# Shaping a minibinder for ribosomal protein uL23

How can a small helical protein grip a surface where oily and charged groups lie side by side? This site on the large ribosomal subunit protein uL23 mixes aromatic and aliphatic side chains with acidic ones, and a binder must cover the former without stranding the latter away from water.

Target sequence: MKNAHDIIIKPIITEDSMDRLADKKYTFQVAKDANKIEIAKAIEEIFDVKVAKVNTISVKGKEKRMGRYTGFRPDWKKAIVTLEGEKTIEFFDGMY

Starting binder, 63 residues in three helices: MSESERYLRMIIDTFREQGKNTDEIVRLFRRMIRAQYPGMSKAMRDRHIRSIRRVIREMDAEQ

Every structure here is a computed model, and every outcome is a prediction drawn from those models, with nothing measured. Each round alters the best design so far, called the parent. All substitutions are in the binder.

## Round 1: R31N

R31, in helix 2, forms salt bridges with target E15 and D19 and lies against target M18. Can a short, neutral amide stand in?

Result: R31N is predicted to be severely damaging, and the parent stays. No reliable bound arrangement emerges, so the new contacts are unknown. Asparagine probably lacks the charge and reach to engage the two acids.

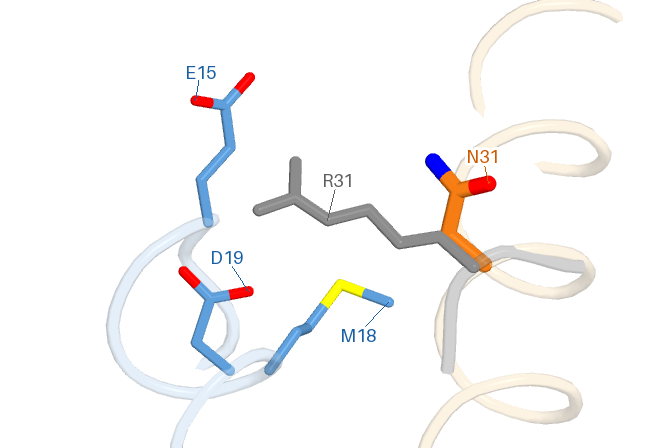
R31N beside target E15, M18 and D19, with the old side chain gray, the new one orange and target residues blue. Dashes in these pictures mark polar contacts in a single prediction; only those that persist from model to model count as bonds in the text.

## Round 2: S4G

S4, early in helix 1, rests against target F91. Does so small a side chain matter?

Result: Removing it is predicted to impair binding, so serine stays. Glycine only grazes target E90, F91 and D93, and its flexibility may also loosen the helix.

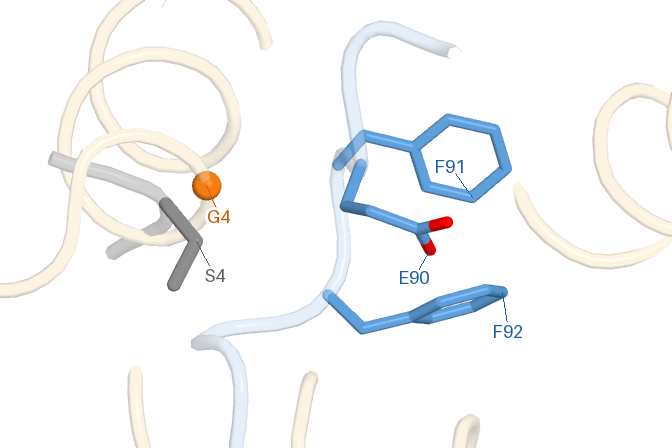
S4G with target E90, F91 and F92.

## Round 3: E3P and L28D

E3, at the start of helix 1, hardly reaches target I46, while L28 in helix 2 leans on target M18. What happens when one charge leaves and another arrives?

Result: The pair is predicted to be advantageous and makes the new parent. P3 meets target F47 and D48, D28 largely withdraws from target M18, and binder S4 gains a hydrogen bond to target D93. Proline suits a helix's first turn and removes a charge near target D48, but neither substitution can be credited alone.

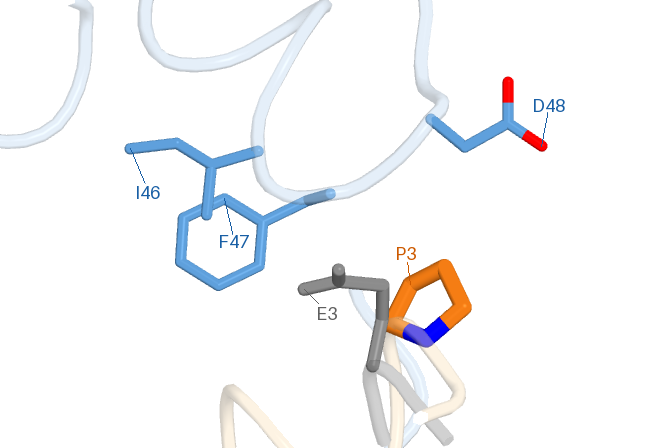
E3P with target I46, F47 and D48.

## Round 4: A35L

A35, in helix 2, skims target M18, L21 and A22. Is more hydrophobic bulk useful here?

Result: Leucine is predicted to be tolerated, with no clear gain, and is not kept. It reaches target M18 while binder R31 loses some contact with target E15, so the changes may cancel.

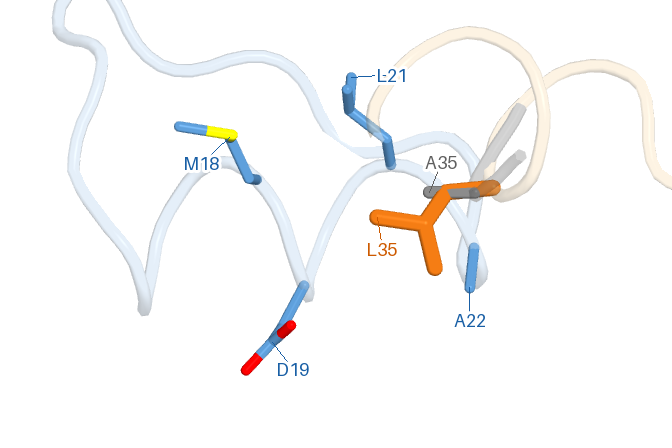
A35L with target M18, D19, L21 and A22.

## Round 5: F15L

F15, in helix 1, sits against target I13. How does an aliphatic side chain compare with the ring?

Result: F15L is predicted to improve binding and joins the parent. Leucine still touches target I13, while binder L8 and I33 now reach target F91 and binder A35 reaches target L21. A smaller residue may let both helices settle more closely.

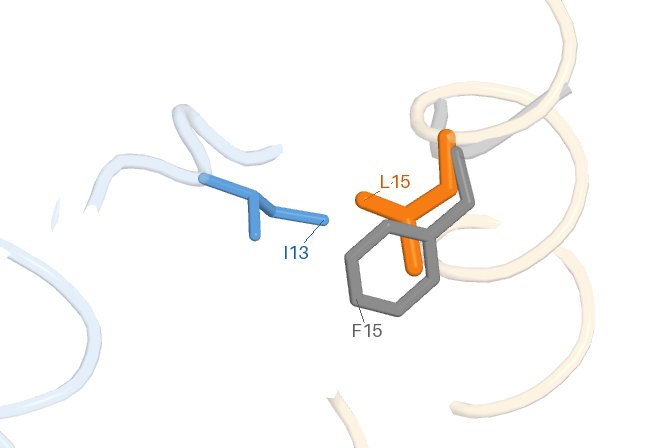
F15L with target I13.

## Round 6: L15V

L15 now covers target I13. What if it shrinks further?

Result: Predicted binding is essentially unchanged, and leucine stays. Valine keeps the same contact, suggesting that either modest aliphatic group suffices.

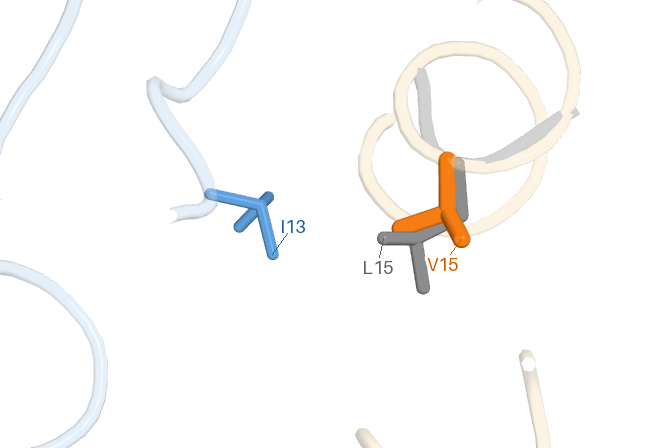
L15V with target I13.

## Round 7: Y37D

Y37, in the loop after helix 2, hydrogen-bonds to target E90 and the backbone of target F91, and lies against target F91, F92 and Y96. Can aspartate take over?

Result: The substitution is predicted to be damaging and is dropped. D37 makes no lasting contact, and binder A35 and Q36 also lose packing. Tyrosine's length, ring and hydroxyl probably work together here.

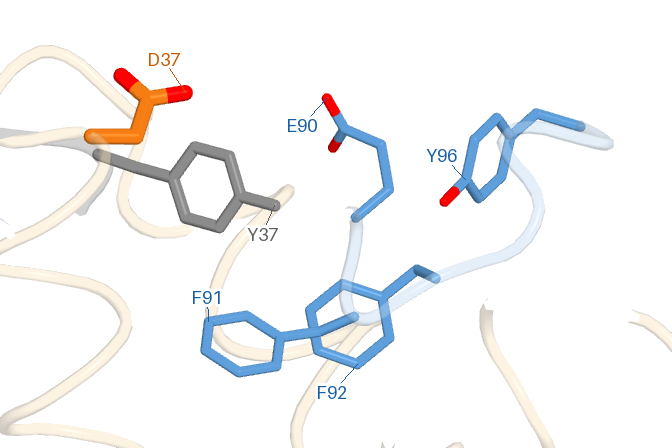
Y37D with target E90, F91, F92 and Y96.

## Round 8: Y7F and Y37F

Y7, in helix 1, nestles among target Y26, F47, I89 and F91, while Y37 bonds to target E90 and F91. Are their hydroxyls dispensable?

Result: Losing both is predicted to impair binding greatly, so the parent stands. F7 keeps its neighbors and adds target F28, whereas F37 loses its hold on the target. That points toward position 37, although the pairing prevents a firm assignment.

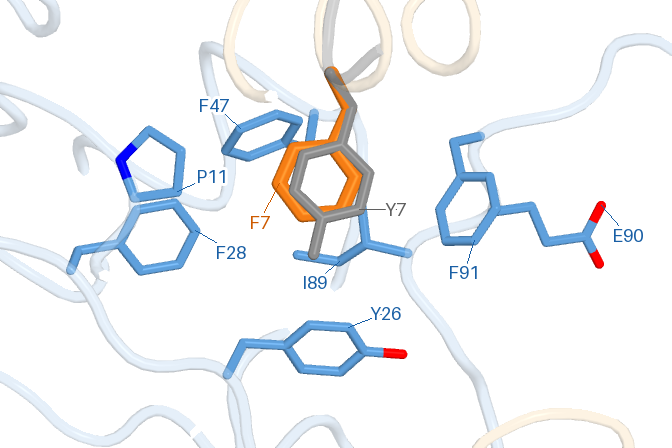
Y7F with target P11, Y26, F28, F47, I89, E90 and F91.

## Round 9: M32L and A35E

In helix 2, M32 touches target M18, L21 and F91, and A35 touches target L21 and A22. How do a branched chain and an acid fare?

Result: Together they are predicted to be highly damaging and are discarded. The model finds no trustworthy placement for the binder. Leucine may fit less well than flexible methionine, or glutamate may be ill-suited to the nonpolar patch.

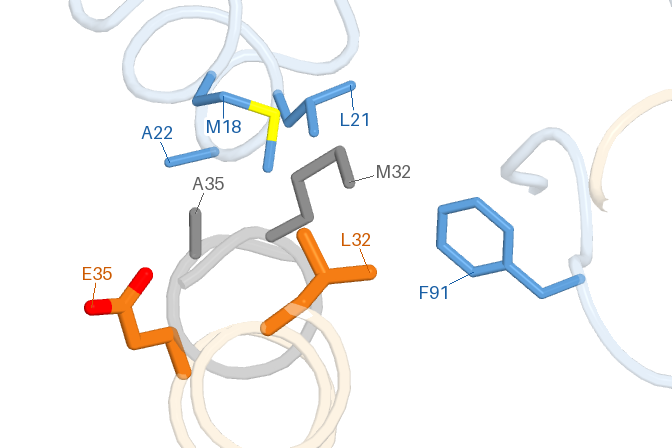
M32L and A35E with target M18, L21, A22 and F91.

## Round 10: M44W

M44, in helix 3, only brushes target M95. What does a large indole ring do here?

Result: M44W is predicted to be advantageous and is carried forward. Tryptophan settles against target M95, and binder Y7 gains contact with target F28. The broad ring likely covers nonpolar surface that methionine scarcely reached.

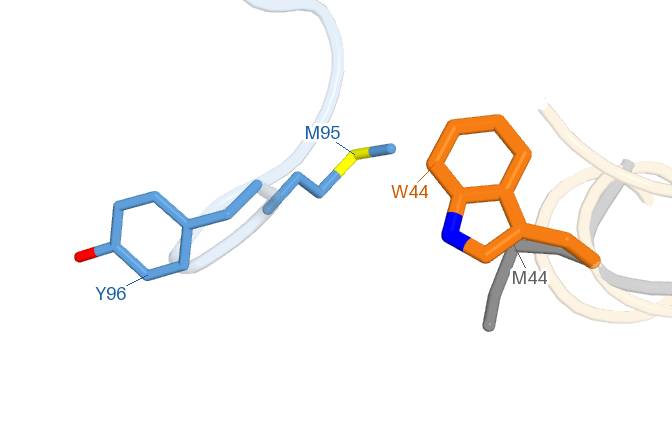
M44W with target M95 and Y96.

## Round 11: A35G

A35 contacts target L21 and A22. Does one methyl group count?

Result: Glycine is predicted to impair binding, and alanine remains. G35 retains only a glancing contact with target A22. Since leucine was tolerated, the position seems to need some nonpolar side chain, or simply a good helix former.

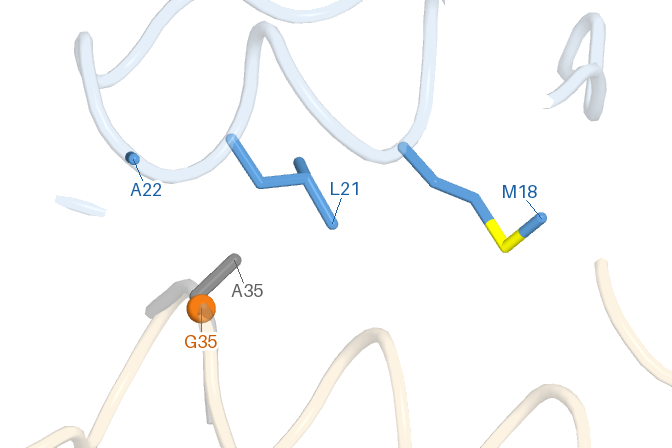
A35G with target M18, L21 and A22.

## Round 12: Y37S

Y37 bonds to target E90 and F91 and presses against target F91 and F92. Can serine's hydroxyl do the job?

Result: A large loss of binding is predicted, so tyrosine stays. Like aspartate and phenylalanine, serine keeps no stable contact. The hydroxyl apparently needs the ring to carry it to its partners.

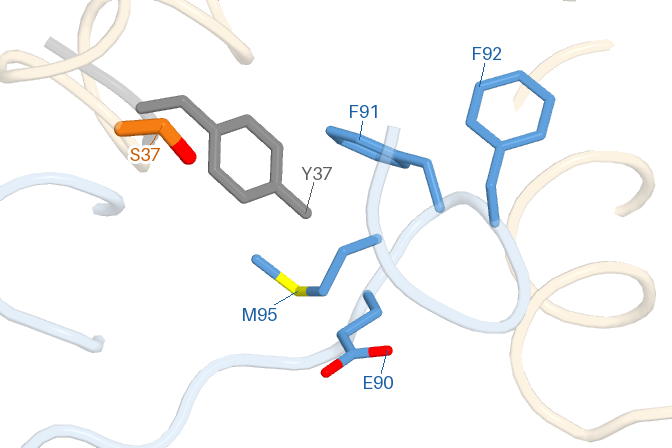
Y37S with target E90, F91, F92 and M95.

## Round 13: H48T

H48, in helix 3, spans target F92 and M95. How does threonine compare?

Result: H48T is predicted to be damaging and is set aside. Threonine touches target F92 but not M95, probably because it is too short to bridge them.

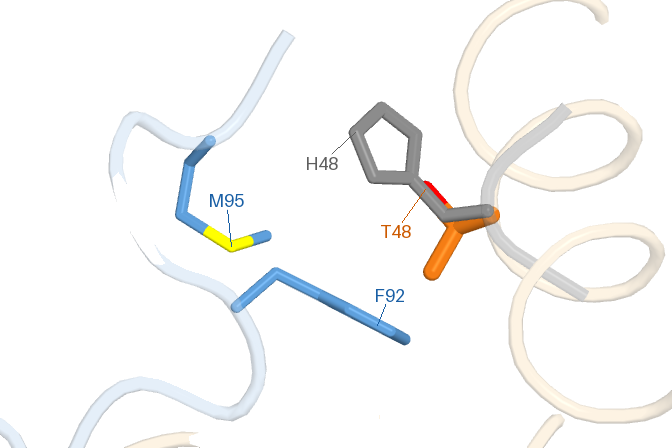
H48T with target F92 and M95.

## Round 14: P3I

P3 lies against target F47 and D48. Does its ring matter?

Result: Isoleucine is predicted to be tolerated, without enough benefit to replace proline. It keeps the contact with target F47, though binder R6 lets go of target I46. Proline itself therefore seems optional.

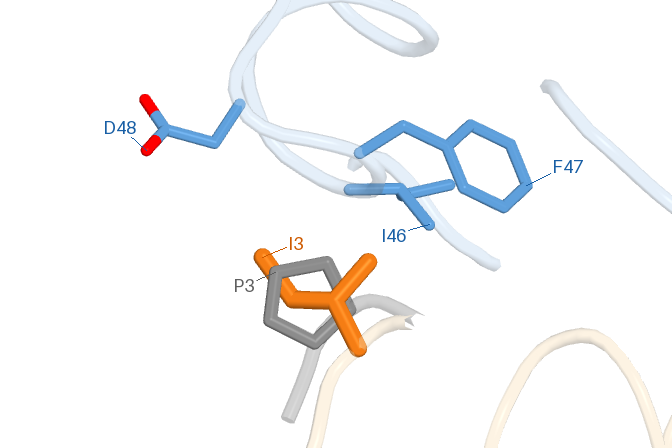
P3I with target I46, F47 and D48.

## Round 15: R6H

R6, in helix 1, lies along target I46 and hydrogen-bonds to its backbone. Will histidine serve?

Result: The change is predicted to impair binding, and arginine is retained. Histidine touches target H5 instead, probably lacking the reach for the backbone bond.

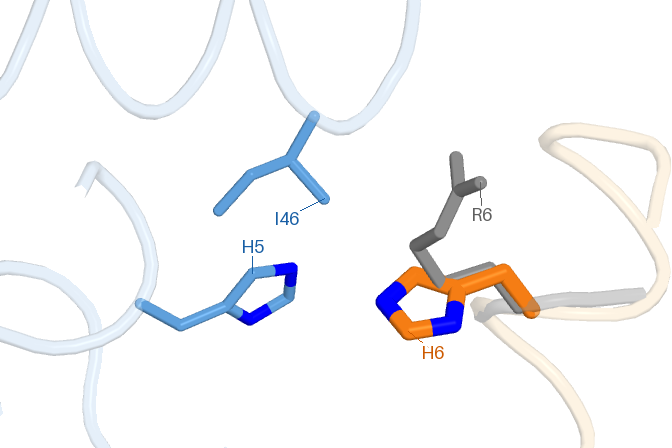
R6H with target H5 and I46.

## Round 16: S4D

In the parent, S4 hydrogen-bonds to target D93 and the backbone of target E90, and contacts target F91 and F92. What does a carboxylate do in its place?

Result: S4D is predicted to be strongly damaging and is rejected. Aspartate touches target E90 and F92 and bonds to the backbone of target D93, but loses serine's hydrogen bonds. It cannot donate them and is probably repelled by the two acids.

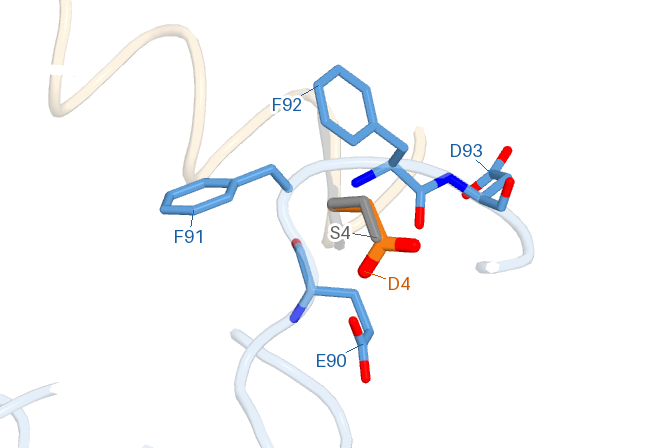
S4D with target E90, F91, F92 and D93.

## Round 17: L15F and Q36K

L15 touches target I13. Q36, in helix 2, hydrogen-bonds to target Y26 and the backbone of target I89, and contacts target T88 and F91. How do phenylalanine and lysine fare?

Result: The combination is predicted to impair binding sharply, leaving the parent unchanged. F15 still meets target I13 and K36 keeps both hydrogen bonds, but binder L8, D28 and A35 lose contacts. L15F undoes an earlier gain, so lysine's share is uncertain.

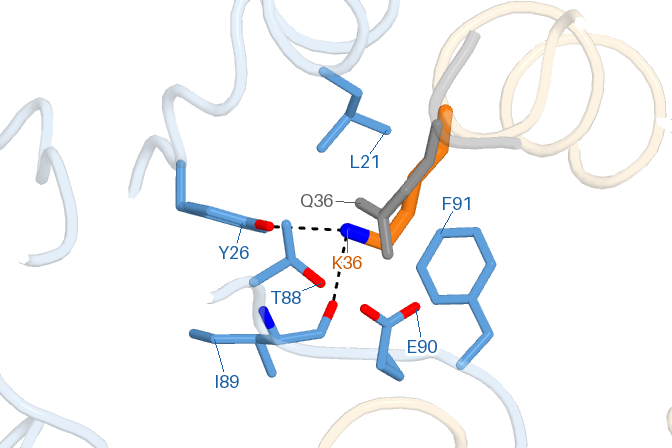
Q36K with target L21, Y26, T88, I89, E90 and F91.

## Round 18: Y7L

Y7 is surrounded by target Y26, F28, F47, I89 and F91. Must this position be aromatic?

Result: Y7L is predicted to be tolerated but no better, so tyrosine stays. Leucine keeps target F47, I89 and F91, suggesting that hydrophobic filling matters more than the ring.

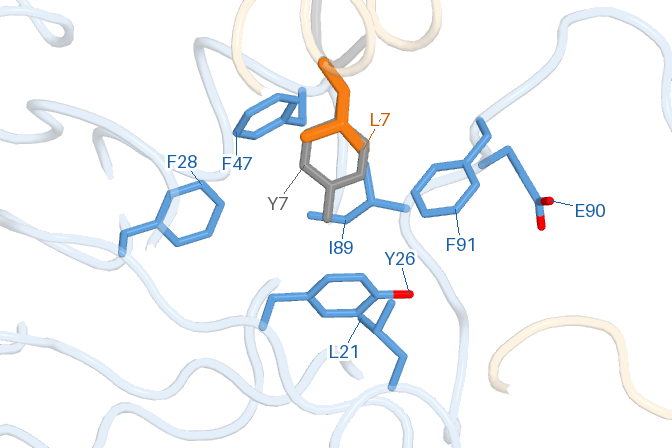
Y7L with target L21, Y26, F28, F47, I89, E90 and F91.

## Round 19: E17L and M40F

E17, in helix 1, forms a salt bridge with target K10, and loop residue M40 scarcely meets target Y96. What comes of making both more hydrophobic?

Result: The pair is predicted to be damaging and is not adopted. Neither new side chain holds a contact with the target. The lost salt bridge is a plausible cause, though it is not tested alone.

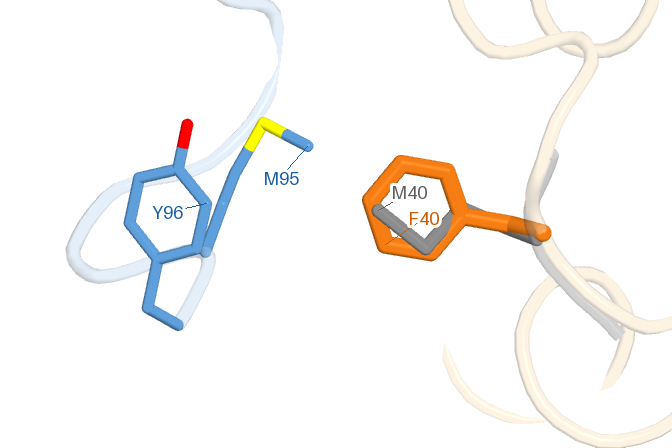
M40F with target M95 and Y96.

## What this target wants

The best design comes from round 10 and carries E3P, F15L, L28D and M44W. It is predicted to bind far better than the starting binder, with a confidently modelled interface.

Final sequence: MSPSERYLRMIIDTLREQGKNTDEIVRDFRRMIRAQYPGMSKAWRDRHIRSIRRVIREMDAEQ

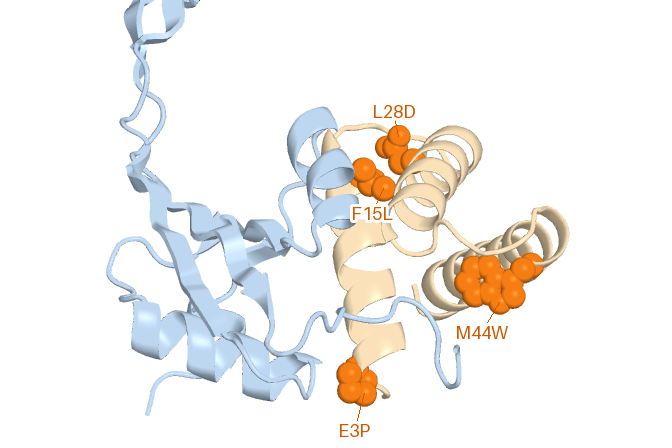
The final complex, with the target pale blue, the binder pale orange and side chains that differ from the start as orange spheres.

The predictions favor a hydrophobic center around target F91, supplied by binder positions 7, 8, 11, 32 and 33. Tyrosine or leucine serves at 7. Nearby, they favor leucine or valine at 15, alanine or leucine at 35, and proline or isoleucine at 3. In helix 3, rings at 44 and 48 cover target M95 and F92.

Around this center, the models prefer well-matched polar groups: serine at 4 and tyrosine at 37 for the target's E90–D93 loop, arginine at 31 for its acidic helix, and arginine at 6 for the backbone of target I46. Keeping E17, M32 and Q36 is prudent, although each is changed only within a pair.

The predictions argue against an acid at 4, glycine at 4 or 35, phenylalanine at 15, and shorter replacements at 6, 31, 37 or 48. Added bulk looks worthwhile only where it reaches nonpolar target surface without displacing other contacts.